# Side-chain swaps in a minibinder against an Agromyces DUF3806 protein

The target was a DUF3806 domain-containing protein from Agromyces.

Target sequence: MALFSRRSARTDAASPPPRLSELTDVEQEWIDSLIAIVADTGTDIGDVGQIRDLYEKSVTQWHRVNPPERVDPHPMINAIGSALGEHLVLRTQLRWMIADDGHRTELALHEPRSKMLLYPTDLVAERWIAHDGGEFIPATVHRVVAALPVTSGRRRA

Starting minibinder: SEKELEQAQLELFREFLKKKAKEIAAGEEFKELFKEYEAKLNAATGLREIRQIMKDLEEEVKERQ

Computed backbone of the complex, before any changes:
């Protein structure tokens, strides 16, 4: 069984790497607003276990409700994806970027030395729809941290 | 489906950006400009288009200052 399910969007052409651009100030504010939603639940995004716990509580509650009565899950999916992404930004050299591959333009995390490229909101959405448990969250963080150059004690902020 | 998730995420971002556009074009001198750009944001079909609309709005506001 796979421990981690990555988004497997099929591309229709030989897939050049996406074109990356920096976030605008408004796009950074969008991410900050999503992180604030997570903080309002009492979740410390510095603690990957708390992010996992928020996901597990939220996904379980959403699936337990009958489909016609379910609220839109996308605000919470985006919030948790941004929390996971920001956790990785705080621990690694990954940076928020806009990735444009000619078919989709979306928020991503990128690390330029390794060329690592992640889509944390898509990862959460895939797992949420599948009703997967939250263990992918600490597993993803572990894999990413192990795969990237050591940050050498530098800290954001 | 993946398409449904993408569209729903786009809609959340569109609504956030309409609020930001109102803040960017907040002065009375920008009232008609905001209405024009609100209409452009409502018609946009993807994040690439939305990003360009917001960049254009910021440039127009900057040029009029």
């Amino acid at each position: 069984m796979a421990l981690f399910s990555r988004r497997s969007a099929r591309t229709d052409a030989a897939s050049p790497p996406p074109r990356l651009s920096e976030l605008t100030d408004v796009e950074q504010e969008w991410i900050d607003s999503l992180i604030a939603i997570v903080a309002d639940t009492g979740t410390d995004i510095g603690d990957v276990g708390q992010i996992r716990d928020l996901y597990e509580k939220s996904v379980t509650q959403w699936h337990r409700v009958n489909p016609p009565e379910r609220v839109d899950p996308h605000p919470m999916i985006n919030a948790i994806g941004s929390a996971l992404g920001e956790h990785l930004v705080l621990r690694t050299q990954l940076r928020w970027m806009i990735a444009d591959d000619g078919h989709r333009t979306e928020l991503a995390l990128h690390e330029p030395r390794s060329k690592m490229l992640l889509y944390p909101t898509d990862l959460v959405a895939e797992r949420w729809i599948a009703h997967d448990g939250g263990e992918f969250i600490p597993a993803t963080v572990h894999r990413v941290v192990a795969a990237l150059p050591v940050t050498s004690g530098r800290r954001r902020a | 489906s993946e398409k449904e998730l993408e569209q729903a995420q786009l809609e959340l971002f569109r609504e956030f950006l309409k609020k930001k556009a109102k803040e960017i074009a907040a002065g009375e001198e920008f009232k008609e400009l905001f209405k024009e750009y609100e209409a452009k944001l409502n018609a946009a079909t993807g994040l690439r288009e939305i990003r360009q609309i917001m960049k254009d709005l910021e440039e127009e506001v900057k040029e009029r200052q």

All structures and binding changes described here were computed, and none was measured.

## Helix 3 and the middle of helix 1

The first trial, p.Leu47Phe, replaced a leucine on binder helix 3 that lay against target Ile98, Thr105 and Glu106. Predicted affinity hardly moved, so leucine stayed. The ring still met target Thr105 and Glu106 but not Ile98, suggesting that extra bulk alone offered little.

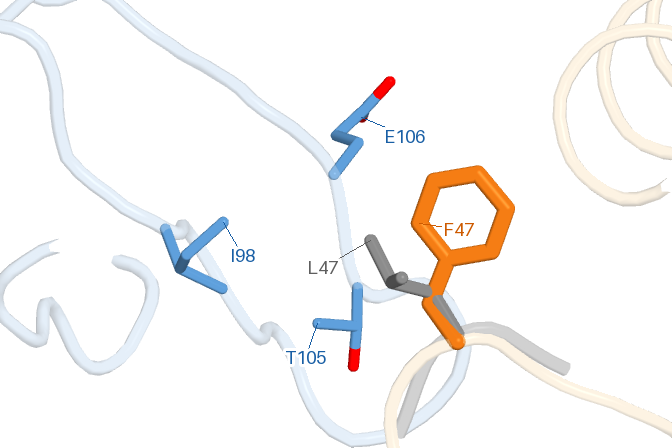
The p.Leu47Phe swap near target Ile98, Thr105 and Glu106, with the old side chain gray, the new one orange and target residues blue. The close-ups each come from a single predicted structure, whose polar contacts are dashed; the text follows the consensus of the predictions, so the two can differ.

A turn along, p.Arg51Leu removed an arginine that hydrogen-bonded to target Ser21 and the Glu22 backbone, touched Ile98 and formed a salt bridge with Glu27. The swap was predicted to weaken binding. The variant could not be placed reliably, but leucine's inability to make those polar bonds was a likely cause.

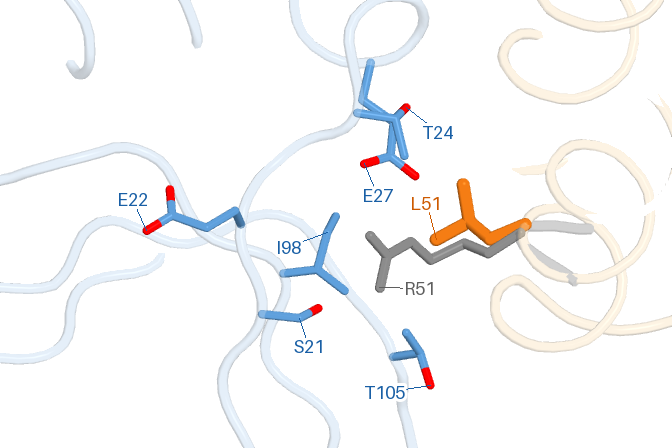
The p.Arg51Leu variant overlaid on the earlier pose, with target Ser21, Glu22, Glu27 and Ile98.

On binder helix 1, p.Phe13Thr took away a ring resting on target Trp30. Predicted affinity decreased, and no dependable binding geometry emerged. Either the lost contact or the poor fit of β-branched threonine in a helix could have mattered; this trial could not separate them.

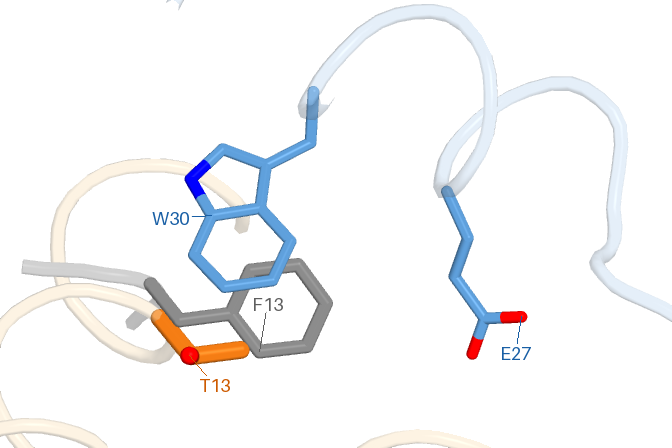
The p.Phe13Thr swap beside target Glu27 and Trp30.

With p.Phe16Lys, a flexible cation replaced a ring lying across target Glu29 and Trp30. The predicted loss was large, and the binder's position became uncertain. Any attraction to target Glu29 apparently could not replace a broad nonpolar face against the tryptophan.

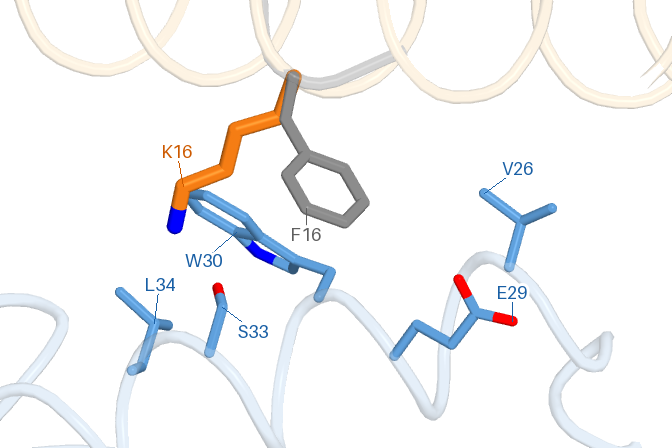
The p.Phe16Lys variant overlaid on the earlier pose, with target Glu29 and Trp30.

## Both ends of helix 1 and the patch around target Glu27

The swap p.Glu2Tyr changed a binder glutamate that was salt-bridged to target Arg104. It was computed to be roughly neutral and was not kept. Tyrosine leaned on target Glu126 instead, perhaps trading one modest peripheral contact for another.

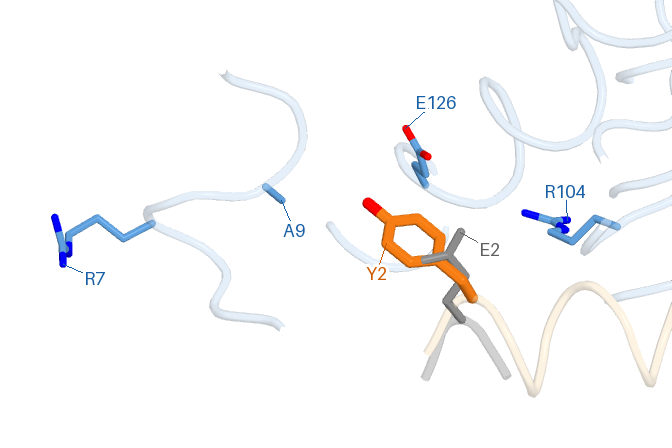
The p.Glu2Tyr swap with target Arg104 and Glu126.

Binder Lys20 touched target Val26 and paired with target Glu29, and p.Lys20Met removed its charge while keeping a long chain. Predicted affinity decreased sharply. There was no trustworthy pose to inspect, but since methionine can supply similar packing, the missing salt bridge was the likelier cause.

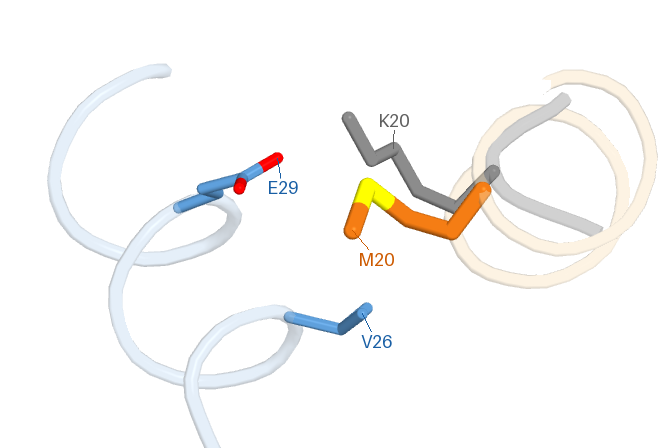
The p.Lys20Met variant overlaid on the earlier pose, with target Val26 and Glu29.

Next, p.Leu17Lys put a charge where binder Leu17 had covered target Val26. This was computed to be strongly unfavorable, and the docking was unresolved. A valine offers an ammonium group nothing in exchange for its lost water, which probably accounted for the penalty.

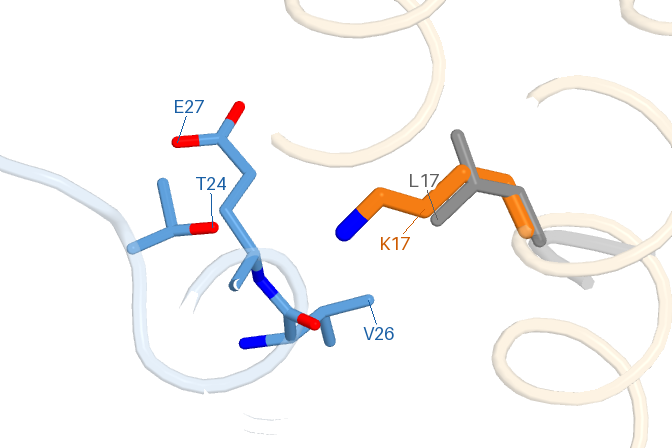
The p.Leu17Lys variant overlaid on the earlier pose, with target Thr24, Val26 and Glu27.

Back on helix 3, p.Arg51Ile substituted a branched hydrocarbon for the arginine bonded to target Ser21, Glu22 and Glu27. A large predicted loss followed, with no reliable placement. Like leucine, isoleucine presumably left those polar groups without a partner.

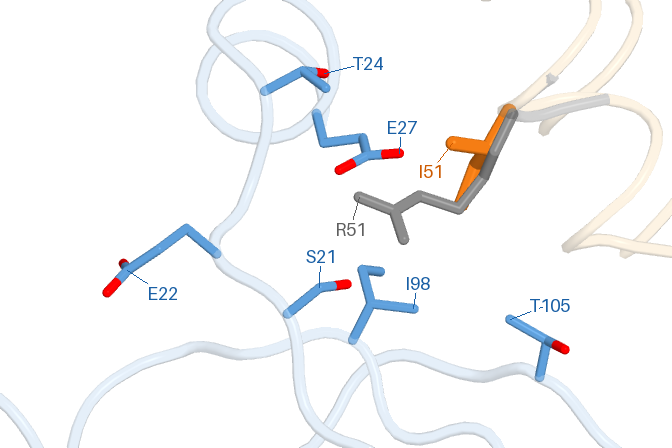
The p.Arg51Ile variant overlaid on the earlier pose, with target Ser21, Glu22 and Glu27.

The trial of p.Phe13Gly removed the entire side chain from its place against target Trp30. It was predicted to weaken binding greatly, leaving the arrangement of the complex unclear. Glycine, like threonine, is a poor helix former, so the cost may have lain in the backbone. The starting sequence remained the best design so far.

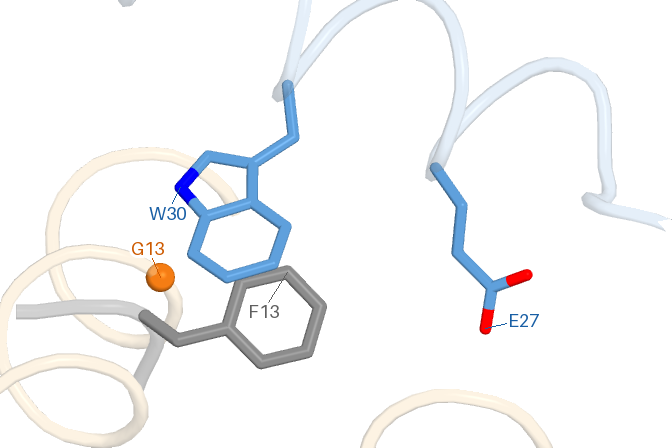
The p.Phe13Gly swap beside target Glu27 and Trp30.

## Around target His74

Binder Leu5 sat against target His74 and Ala125, and p.Leu5Tyr put a phenol there. Predicted affinity increased greatly, making this the best design so far. Tyrosine kept both contacts, reached target Phe4 and hydrogen-bonded to target Asp122. Elsewhere, binder Glu2 met target Phe4, and binder Gln9 gained a hydrogen bond to target Asn78. The ring seemed to preserve the packing while delivering a hydroxyl to the carboxylate.

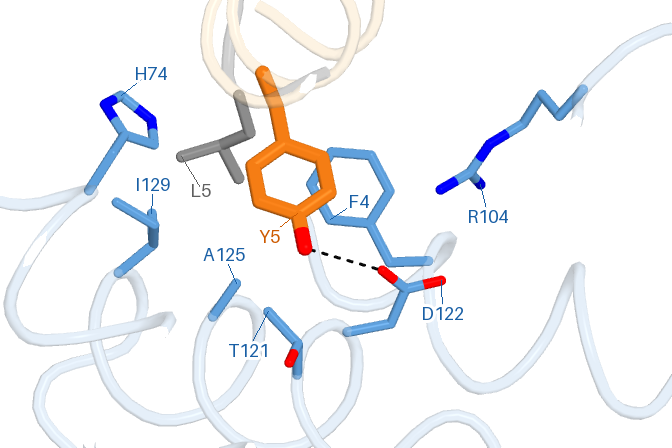
The p.Leu5Tyr swap among target Phe4, His74, Asp122 and Ala125.

On that background, p.Leu12Glu replaced a leucine nestled among target Trp30, His74 and Pro75. The swap was computed to be highly unfavorable, and leucine stayed. No convincing pose was obtained, but burying a carboxylate among those rings would probably have been costly.

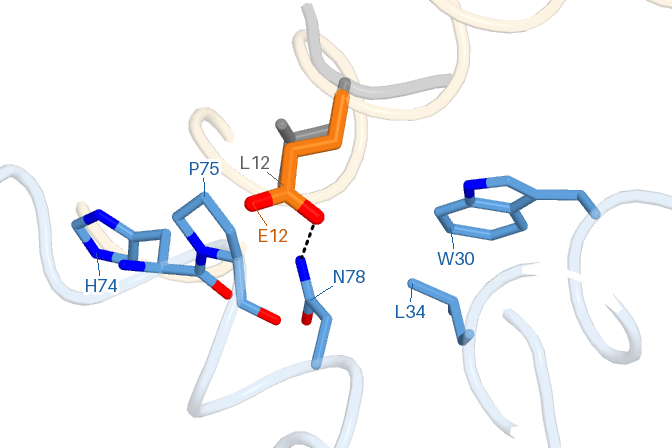
The p.Leu12Glu swap among target Trp30, His74 and Pro75.

## Beside target Thr105

In the best design so far, binder Leu47 touched only target Thr105, and p.Leu47Tyr lengthened its reach. The swap was predicted to strengthen binding and was carried forward. Tyrosine lay against target Ile98 and Thr105 and hydrogen-bonded to target Glu27, although binder Leu12 lost contact with target Trp30. Phenylalanine had made little difference here, albeit on an earlier background, which pointed to the hydroxyl.

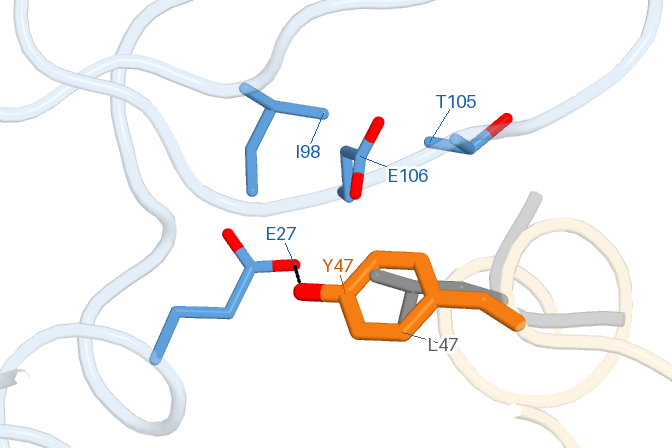
The p.Leu47Tyr swap with target Glu27, Ile98 and Thr105.

## The N-terminal turns of helix 1

The swap p.Gln9Ser shortened the binder side chain that hydrogen-bonded to target Asn78. Predicted affinity was essentially unchanged, and glutamine stayed. Serine made the same bond, so either length seemed adequate. Binder Tyr5 added a hydrogen bond to the target Thr121 backbone, and binder Leu12 regained target Trp30, without evident benefit.

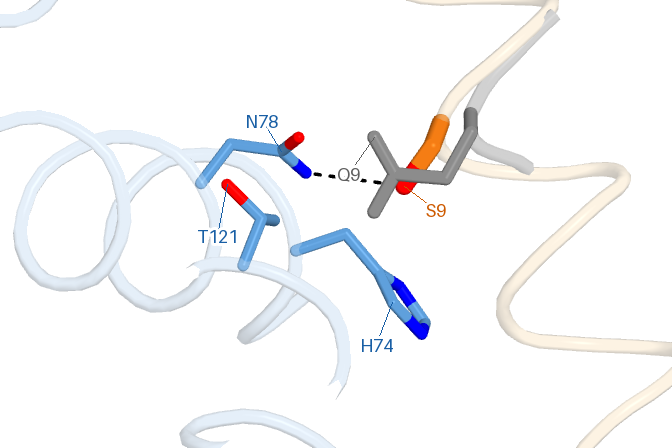
The p.Gln9Ser swap with target His74, Asn78 and Thr121.

A charge reversal, p.Glu2Arg, replaced the glutamate paired with target Arg104. It brought neither a predicted gain nor a loss and was set aside. Arginine formed a salt bridge with target Asp122 but sat near the positive target Arg104, and the two effects may have cancelled.

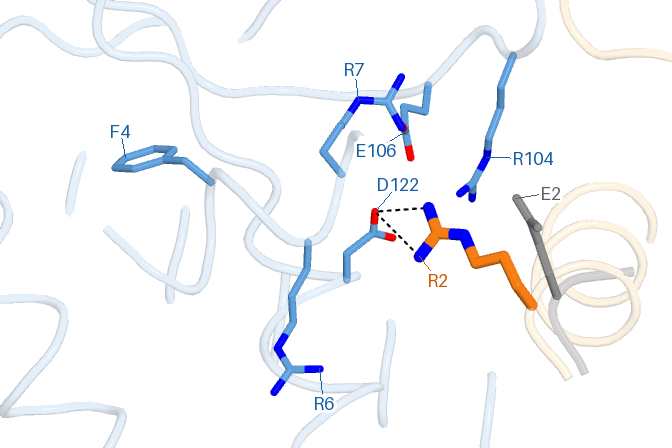
The p.Glu2Arg swap with target Arg104 and Asp122.

Binder Tyr5 rested on target His74 and Ala125 and hydrogen-bonded to target Asp122; p.Tyr5Phe removed only its hydroxyl. Predicted affinity decreased steeply, so tyrosine was retained. Phenylalanine still touched these target residues but could not make the bond, and binder Arg51 lost contact with target Ile98. The comparison argued that much of tyrosine's value lay in the hydroxyl.

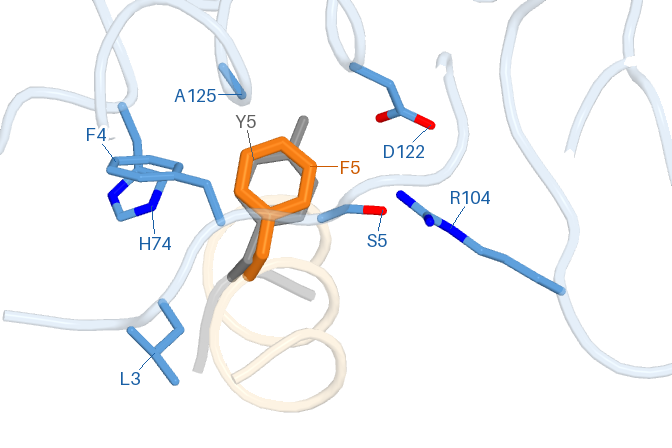
The p.Tyr5Phe swap among target His74, Asp122 and Ala125.

## Facing target Trp30, Arg104 and Glu27

With p.Phe13Ala, the binder ring on target Trp30 was cut back to a methyl group. This was computed to be favorable and became the best design so far. Alanine only grazed the tryptophan. Binder Tyr47 shifted its packing from target Ile98 to Glu27, and binder Glu6 lost its salt bridge to target Arg104. These contacts did not explain the gain. The ring was evidently dispensable, and alanine's strong helix preference may have distinguished it from threonine and glycine.

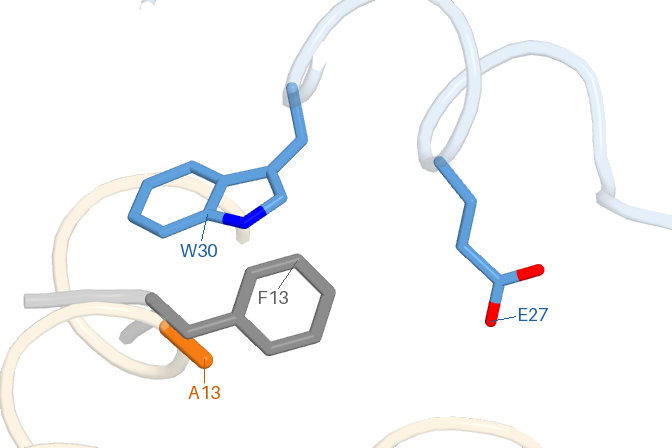
The p.Phe13Ala swap beside target Glu27 and Trp30.

In this design binder Glu2 had no persistent target partner, and p.Glu2Arg was tried again. Predicted affinity stayed level, so glutamate remained. Arginine again paired with target Asp122 close to target Arg104, plausibly balancing attraction against repulsion.

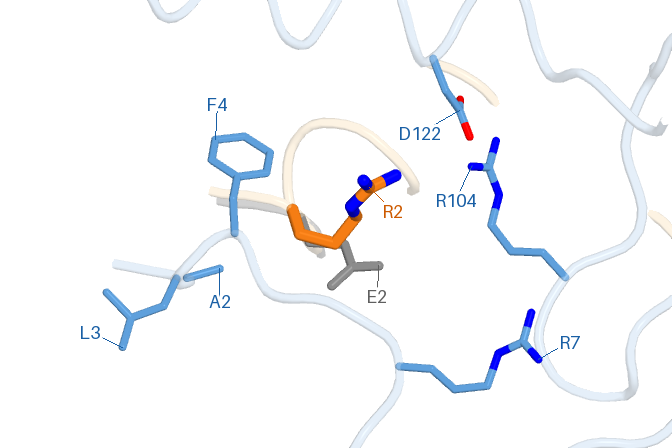
The p.Glu2Arg swap with target Phe4, Arg104 and Asp122.

The swap p.Arg51Asn put a short amide in place of the arginine that engaged target Glu27, Ile98 and the Glu22 backbone. It was predicted to weaken binding severely, and the variant had no well-defined placement. Polarity alone appeared insufficient: together with leucine and isoleucine, asparagine suggested a need for arginine's reach and charge.

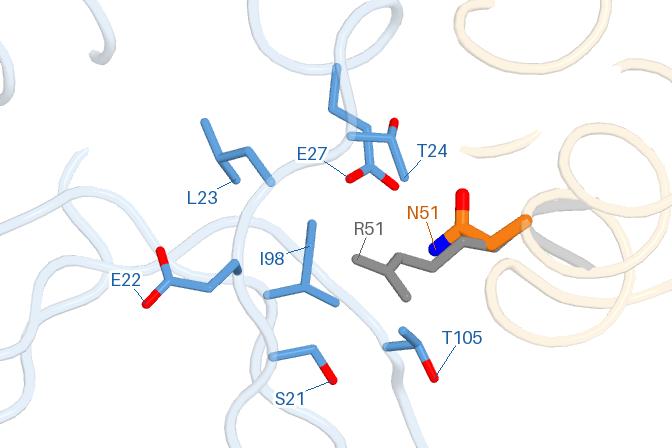
The p.Arg51Asn variant overlaid on the earlier pose, with target Glu22, Glu27 and Ile98.

## The whole interface

The best design overall carried p.Leu5Tyr, p.Phe13Ala and p.Leu47Tyr, with a confidently modelled interface and a large predicted gain over the start.

Its sequence: SEKEYEQAQLELAREFLKKKAKEIAAGEEFKELFKEYEAKLNAATGYREIRQIMKDLEEEVKERQ

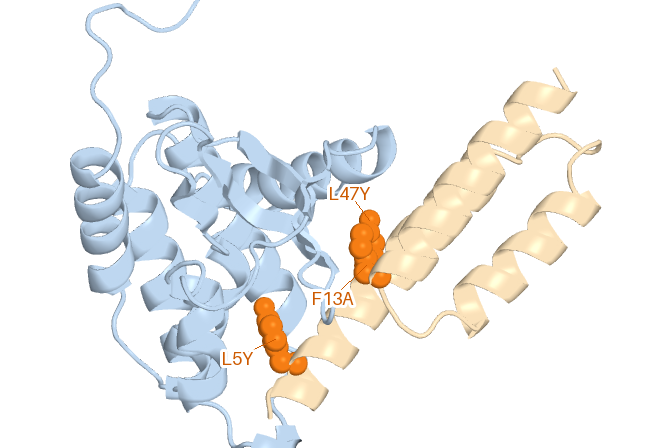
The final complex, with the target pale blue, the binder pale orange and side chains that differ from the start as orange spheres.

The predictions favored a binder that combined nonpolar packing with partners for the target's carboxylates. Tyrosine suited binder positions 5 and 47, where its hydroxyl reached target Asp122 and Glu27, respectively. Long cations suited binder positions 20 and 51, with lysine meeting target Glu29 and arginine meeting target Glu27. Binder Arg48 also paired with target Asp100, but was never varied.

For packing, the predictions favored binder Leu12 on target His74 and Pro75, binder Phe16 on target Glu29 and Trp30, and binder Leu17 on target Val26. Small, helix-forming alanine fared best at binder position 13, while positions 2 and 9 tolerated the swaps tried. The binder changes computed to be worth avoiding were charges in place of the nonpolar residues at 12, 16 and 17, neutral replacements at 20 and 51, glycine or threonine at 13, and loss of the hydroxyl at 5.